Mutations in a minibinder against holo-[acyl-carrier-protein] synthase

The target is holo-[acyl-carrier-protein] synthase from a Chloroflexota bacterium.

Target sequence: MFGDLTCGVDLLLIERFESVLNRHPERFPQRILTDREREYCGDRIAEMAVRFAGKEAVMKCLGTGVRGVKWKEIEILANARGKPVVILHGGARERAHEIGLERIEISLTHETHMVCAFAVGQPKLGTR

Starting binder sequence: MSKEEELLKEFPKKKKEYRKKFKNLPPFVIIGLLLPEYAKKYGGNKEAMKKIQKEVEEEYKKEKSS

Computed backbone of the complex, before any changes:
């Protein structure tokens, strides 16, 4: 049972993310964030950074790294209560299906200096 | 005592506490559940947080290599 779970962890200093963002302030967010994520984040650097870390954590759950899926195929939005929700598209969704994952739960945390993402991939429950 | 040394001393005790509370969860999940608390305490110390991340990853590898 426990052997079917997958996980990913990513930690990122906000200043490091900001350094990358400042080199390509329009192209970098457009490359990694969906339109809905960009609308949610606005100009809040920490919200962008924690979603970048979240996508890295999800890629680790999928076991492919960045080579196997695209950044925008992993979408991290918030529900009405602000809880992060992972939505997979395209190749990322196909990969999750290939390895038997039904859903990915994610925890996003940010503080003054860093962001932290922890993702757990959960298999489908068997039915009788 | 550095923040990293403080973490290394405290973290095993907290892991044991959570292991008892969440008996049916894999070690890598239990360590991951501690990340938000430790990010708040040690978030400005990259080295301390990387040790926790490394421990999650190593426990995950152990689980998958069995």
């Amino acid at each position: 049972m426990f052997g079917d779970l997958t996980c990913g962890v990513d930690l990122l200093l906000i200043e490091r993310f900001e350094s990358v963002l400042n080199r390509h302030p329009e192209r970098f967010p457009q490359r990694i964030l969906t339109d809905r994520e960009r609308e949610y984040c606005g100009d809040r650097i920490a919200e962008m950074a924690v979603r970048f870390a979240g996508k890295e954590a999800v890629m680790k759950c999928l076991g492919t790294g960045v080579r196997g899926v695209k950044w925008k195929e992993i979408e991290i939005l918030a529900n009405a209560r602000g809880k992060p929700v992972v939505i997979l598209h395209g190749g990322a969704r196909e990969r999750a299906h290939e390895i038997g994952l039904e859903r990915i739960e994610i925890s996003l945390t940010h503080e003054t200096h860093m962001v932290c993402a922890f993702a757990v991939g959960q298999p489908k429950l068997g039915t009788r | 005592m550095s923040k990293e040394e403080e973490l290394l001393k405290e973290f095993p005790k907290k892991k044991k506490e959570y292991r008892k509370k969440f008996k049916n969860l894999p070690p890598f999940v239990i360590i991951g559940l501690l990340l938000p608390e430790y990010a708040k305490k040690y978030g400005g110390n990259k080295e301390a947080m990387k040790k926790i991340q490394k421990e999650v990853e190593e426990e995950y590898k152990k689980e998958k290599s069995s």

Every structure and every binding outcome described here comes from computation, and none has been measured in a laboratory.

What happens when the loop residue G43 of the binder becomes proline while K50, on the binder's third helix, becomes glutamate? The double mutation is G43P + K50E. Before it, G43 makes only slight contact with the target's H113 and M114, and K50 only grazes the target's L11. The pair is predicted to boost binding, so both mutations are carried forward into the current lead. P43 now rests against the target's E111, while E50 still does no more than graze L11. Nearby, the binder's P36 gains contact with the target's C116, and the backbone of G44 forms a hydrogen bond to E111. A likely reason is that proline offers a nonpolar surface where glycine has no side chain at all, but this step alone cannot divide the credit between the two mutations.

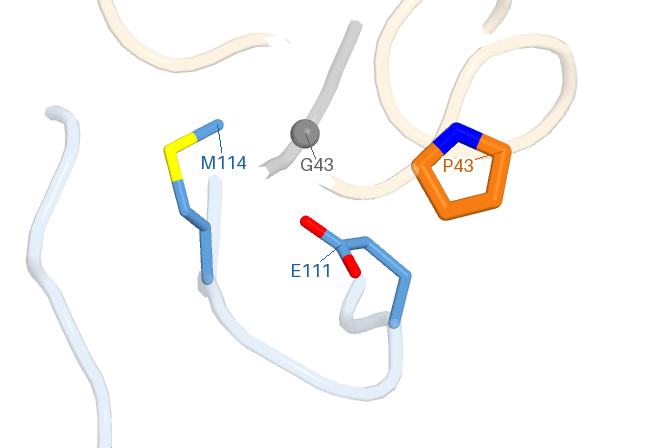
Close-up of G43P, with the old side chain in gray, the new one in orange and the target's E111 and M114 in blue. Each close-up shows one of several predicted models, with close polar atoms joined by dashes; a bond that most other predictions lack is treated as absent in the text.

How does the current lead respond to A39V, on the binder's second helix? A39 is a small side chain that only just reaches the target's E111 and C116. With valine there, the design strongly outperforms its predecessor in silico, and V39 joins the current lead. The new side chain sits firmly against C116, and M49 on the third helix now contacts the target's L11. The probable explanation is size: valine is nonpolar like alanine but larger, so it can fill space beside C116 that alanine leaves open.

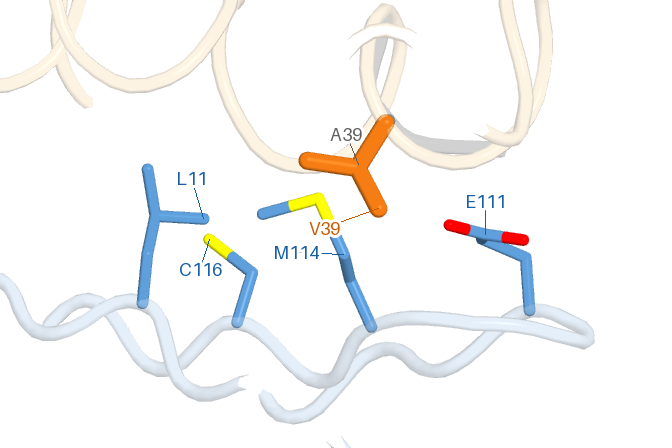
Close-up of A39V beside the target's L11, E111, M114 and C116.

If a larger side chain helps at 39, does one also help at 36? The mutation is P36F, again on the second helix, where P36 lies against the target's C116. This variant underperforms the current lead in silico, so proline stays. The result is instructive because F36 touches far more of the target than proline does: S107, L108, T109, C116, A117 and F118. Meanwhile P26 loses L5, K40 loses T109 and Q53 loses V9. The bulky ring may be displacing its neighbors, so that its own new contacts come at their expense.

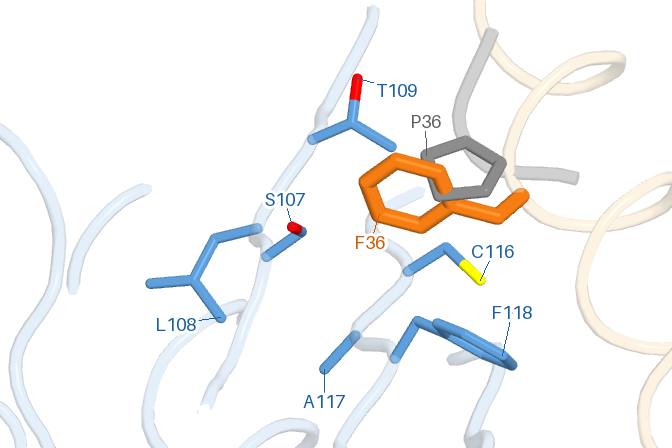
Close-up of P36F with the target's S107, L108, T109, C116, A117 and F118.

What does the loop residue N24 contribute? In the current lead it comes near the target's F2 without settling against it, and N24G removes its side chain. The mutation is expected to leave affinity about the same, and the current lead is unchanged. G24 has the same slight contact with F2 as asparagine had. With so little contact to begin with, there is probably little for the mutation to take away.

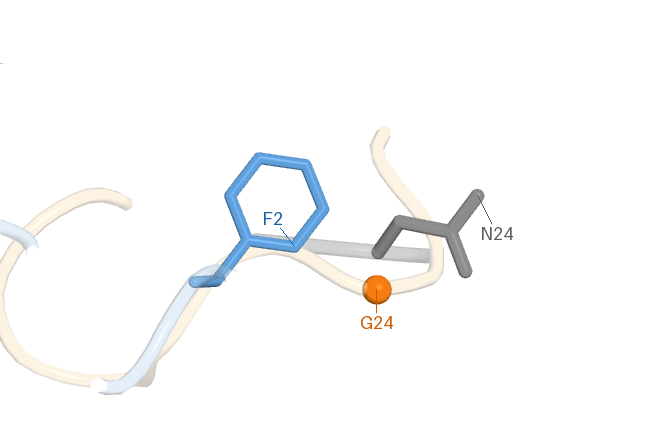
Close-up of N24G near the target's F2.

Can the second helix accept G32A, the smallest possible addition to a glycine? G32 lies close to the target's F118 but hardly touches it. The mutation is predicted to destabilize the complex severely, and G32 is retained. A32 does make a fuller contact with F118, while E57 on the third helix loses its contact with the target's V9. Counting contacts does not account for so large a drop. One possibility is that the space here is tight enough for even a methyl group to be too much.

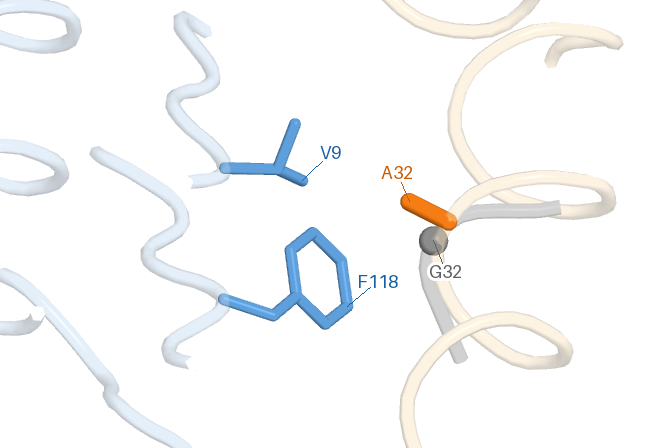
Close-up of G32A with the target's V9 and F118.

What does proline do at position 26, in the loop before the second helix? It rests on the target's F2 and L5, and the mutation P26S replaces it with a small polar residue. Serine is expected to reduce affinity greatly, so the current lead keeps P26. S26 holds no lasting contact with the target, and the whole binder shifts its placement. F28 moves onto G8 and V9 and V29 reaches C7, but Q53 and E57 both lose V9, and Y60 loses T6. Serine is probably too small and too polar to replace proline's nonpolar contact with F2 and L5.

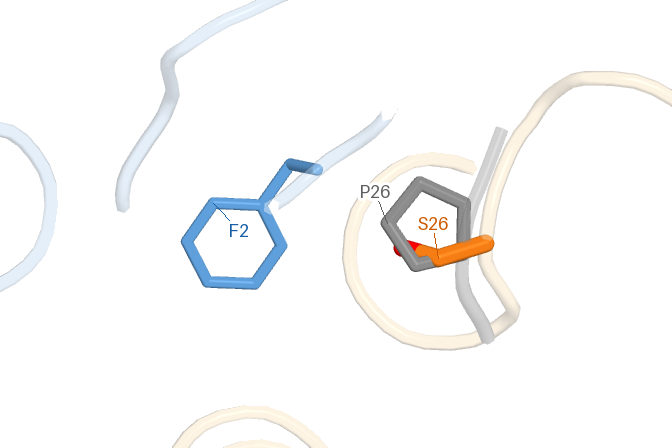
Close-up of P26S near the target's F2, with the old binder laid onto the new pose.

Does the third helix tolerate a charge where V56 meets the target's V9? The mutation is V56K. It is predicted to diminish binding drastically, and valine remains. The model gives no trustworthy placement for this variant, so its contacts cannot be compared with those of the current lead. Still, the chemistry suggests a reason: valine against valine is a nonpolar pairing, and lysine brings a positive charge into it.

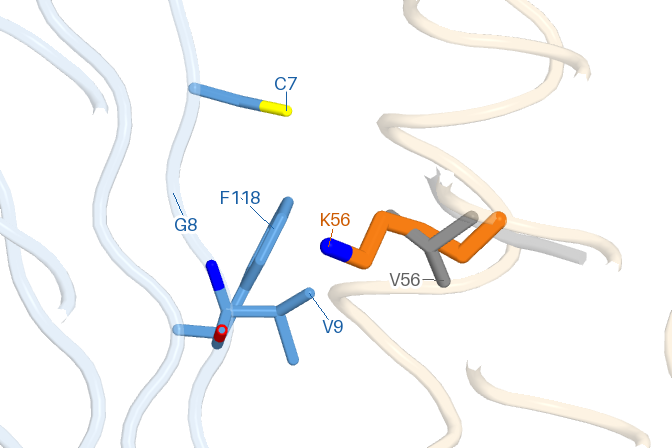
Close-up of V56K with the target's C7, G8, V9 and F118, the variant laid onto the earlier design's pose.

What does P43 contribute on its own? The mutation P43G restores the original glycine in the loop while leaving E50 and V39 in place. P43 currently rests on the target's E111. The reversal is predicted to destabilize the complex, so P43 stays. G43 only brushes E111, H113 and M114. P36 also loses C116, and the G44 backbone loses its hydrogen bond to E111, although L35 gains F118 and V39 gains T109. This step isolates position 43 and supports proline there, probably because its side chain supplies a contact that glycine cannot. The separate effect of K50E is still unknown.

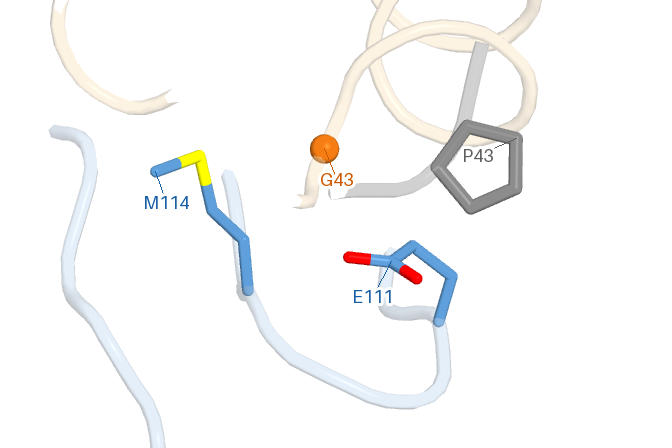
Close-up of P43G with the target's E111 and M114.

Can an aromatic ring replace the lysine at position 40? K40 is on the second helix, in contact with the target's T109, and the mutation is K40Y. In silico the variant performs about as well as the current lead, which stays as it is. Y40 makes only light contact with T109 and H110, while P36 and V39 both pick up T109. Those neighboring contacts may make up for what position 40 gives away, which would leave this site fairly tolerant.

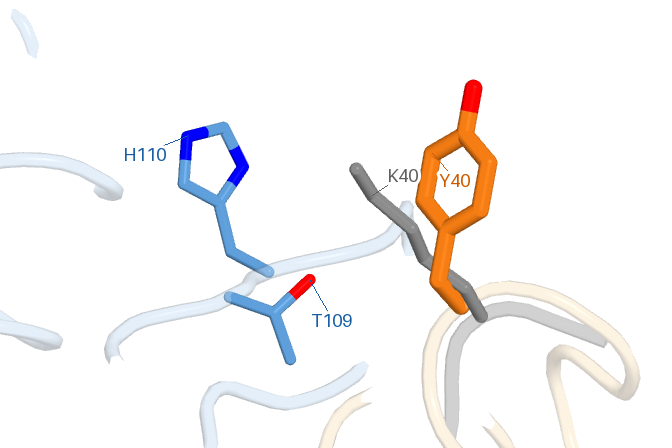
Close-up of K40Y with the target's T109 and H110.

What if Q53, on the third helix, becomes tyrosine? Glutamine lies along the target's V9 and L11, and Q53Y puts a large aromatic ring with a polar tip in its place. The mutation is expected to reduce affinity sharply, so it is not kept. Yet Y53 looks well connected: it touches V9, D10 and L11, and its side chain hydrogen-bonds to the backbone of V9 and to D10 and K60. The losses are elsewhere, as M49 gives up L11, E57 gives up V9 and Y60 gives up T6. The ring's size may be disturbing the rest of the helix, a cost that its own contacts do not reveal.

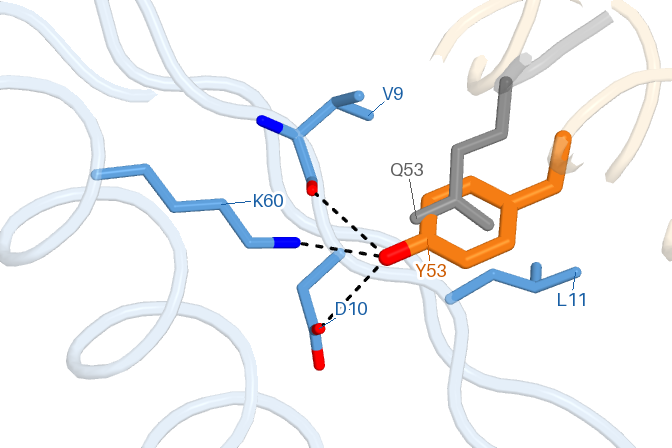
Close-up of Q53Y with the target's V9, D10, L11 and K60.

How does the second helix take two changes of polarity at once, V29Q + E37L? V29 only grazes the target's L5 and F118, and E37 has no lasting contact with the target. Together the mutations are predicted to diminish binding heavily, and neither is carried forward. No reliable placement emerges for the double variant, so there are no new contacts to read. A polar glutamine beside L5 and F118 could be unfavorable, but the two mutations are never separated, and the fault may lie with either or both.

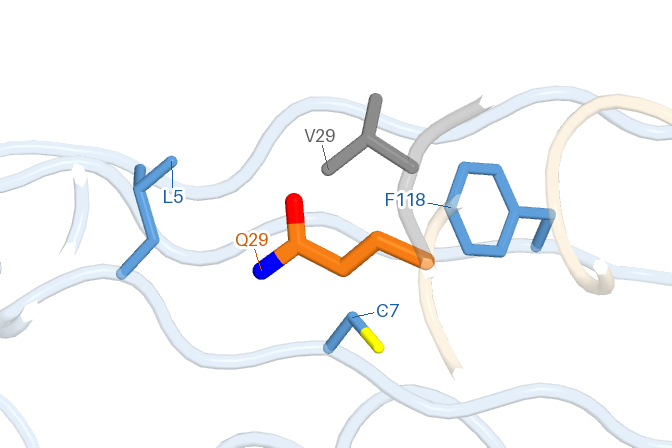
Close-up of V29Q with the target's L5, C7 and F118.

What follows from changing two residues near the end of the third helix, Y60L + K64Y? Y60 contacts the target's T6 and C7, and the side chain of K64 hydrogen-bonds to the backbone of G3 and L5. The double variant falls far behind the current lead in silico, and both original residues stay. Again the model offers no dependable pose. The pair removes an aromatic ring from one position and a positive charge from the other, and losing either could matter, but this step cannot say which does.

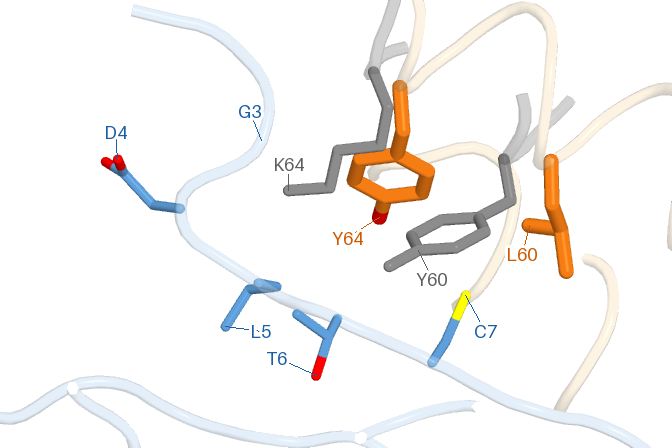
Close-up of K64Y and Y60L with the target's G3, D4, L5, T6 and C7.

Does more nonpolar surface help at position 33? L33, on the second helix, lies against the target's F118, and the mutation is L33F. Its predicted effect on binding is close to nil, so leucine remains. F33 keeps F118 and adds S107 and V120. Around it, F28 gains L5, P36 and V39 gain T109, and K40 loses T109. Leucine may already satisfy most of what F118 offers, since the wider reach of phenylalanine brings no predicted benefit.

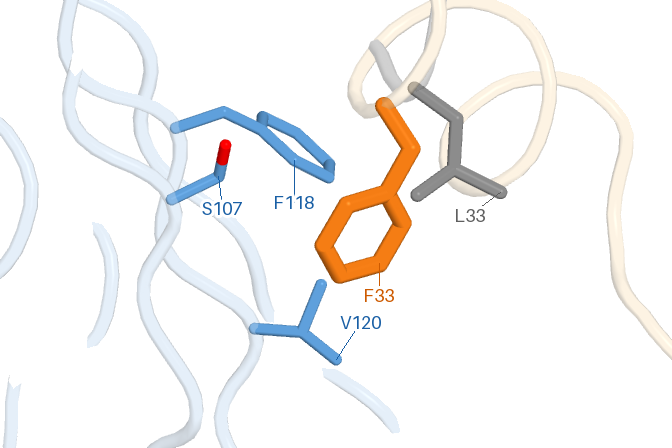
Close-up of L33F with the target's S107, F118 and V120.

What is the role of E57 on the third helix? It rests on the target's V9 and forms a salt bridge with the target's K60, and E57A trims it to a methyl group. The mutation is predicted to weaken binding, and glutamate is kept. A57 has no lasting contact with the target, though F28 gains L5. The likely reason is simple: alanine has neither the negative charge to pair with K60 nor the length to reach V9.

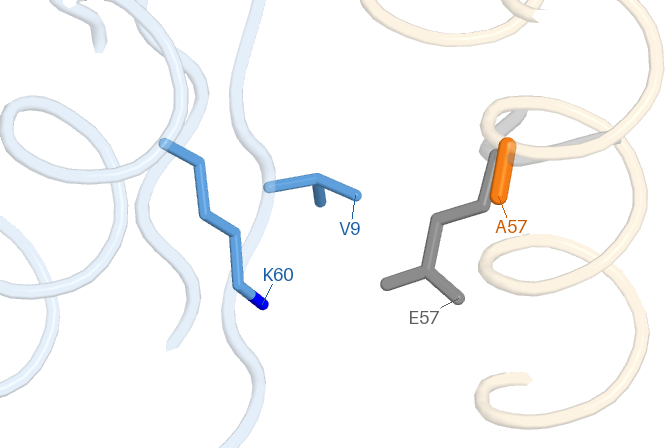
Close-up of E57A with the target's V9 and K60.

Position 53 has already been tried with tyrosine, so how does lysine fare there? Q53 still touches the target's V9 and L11, and Q53K adds a positive charge near the target's K60. This mutation is predicted to stabilize the complex, and K53 enters the current lead. K53 retains both V9 and L11, despite having a like charge close by. F28 gains L5, P36 and V39 gain T109, and K40 loses T109. Lysine may suit the site because it is long enough to keep those two contacts without the bulk of a ring, but the contacts do not fully explain why it should surpass glutamine.

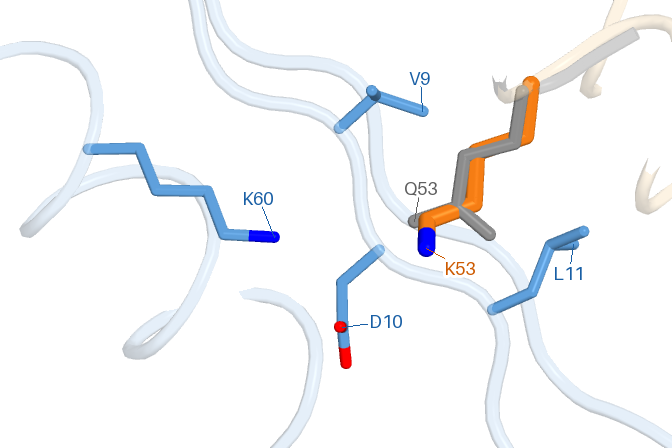
Close-up of Q53K with the target's V9, D10, L11 and K60.

Can the loop glycine at 44 carry an acidic side chain? G44 makes faint contact with the target's E111 and H113, and the mutation is G44E. It is expected to cost a great deal of affinity, so G44 stays. E44 does form a hydrogen bond to H113, and K40 and K46 gain T109 and H113 respectively. Against that, V39 loses T109 and E50 loses L11. Placing a negative charge close to the target's own negative E111 is a plausible cause.

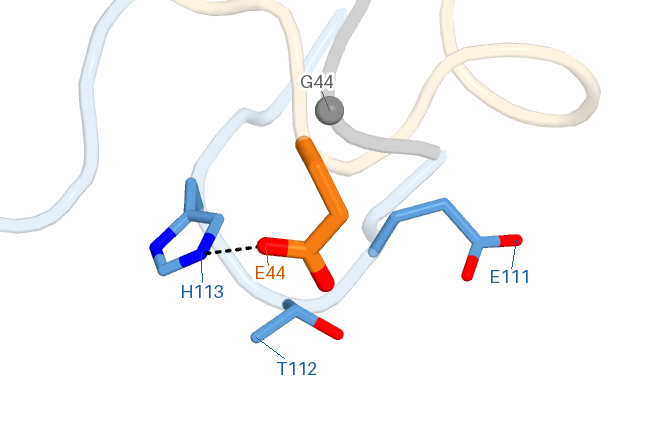
Close-up of G44E with the target's E111, T112 and H113.

Does G32A behave differently now that the current lead carries K53? G32 still barely meets the target's F118. The mutation is again predicted to destabilize the complex by a wide margin, and the current lead keeps its glycine. A32 contacts F118 as before, and salt bridges appear from K53 to the target's D10 and from E57 to K60. However, P36 and V39 lose T109, and E57 loses V9. The gained contacts do not explain the outcome, but a lack of room for even one methyl group would fit both backgrounds.

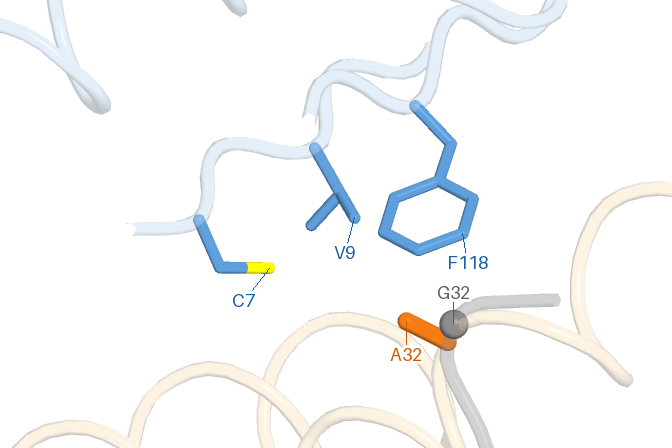
Close-up of G32A with the target's C7, V9 and F118.

The overall best design is therefore the one reached with Q53K. It differs from the start by G43P, K50E, A39V and Q53K, and it is predicted to bind far better than the starting design, with a confidently modelled interface.

Best binder sequence: MSKEEELLKEFPKKKKEYRKKFKNLPPFVIIGLLLPEYVKKYPGNKEAMEKIKKEVEEEYKKEKSS

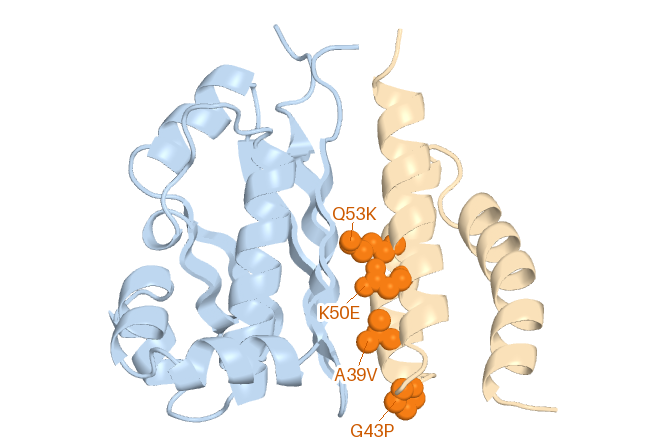
The whole final complex, with the target in pale blue, the binder in pale orange and the side chains that differ from the start as orange spheres.

What, then, does this target want from a binder? The predictions favor a mostly nonpolar face against its strands. On the second helix, F28 covers L5 and C7, L33 meets F118, L35 meets L11 and C116, and P36 and V39 share T109 and C116. On the third, V56 sits on V9, and Y60 on T6 and C7. Position 39 favors valine over alanine, and position 36 favors proline over phenylalanine, so added size helps only where there is room. Position 56 disfavors lysine. In the loops, P26 is favored over serine beside L5, and P43 over glycine beside E111.

Polar residues matter at the edges. An acidic side chain is favored at 57, near K60, and lysine at 53 is favored over glutamine, with tyrosine far behind. K64 reaches the backbone of L5, but its importance, like that of Y60, is untested on its own. The same caution applies to K50E and to the V29Q and E37L pair. Positions 24, 33 and 40 appear tolerant of the single changes tried.

The predictions advise against alanine at G32, glutamate at G44, and large rings at 36 or 53. They also carry a broader lesson: a mutation can add contacts of its own and still be predicted to weaken the complex, so the neighbors deserve as much attention as the new side chain.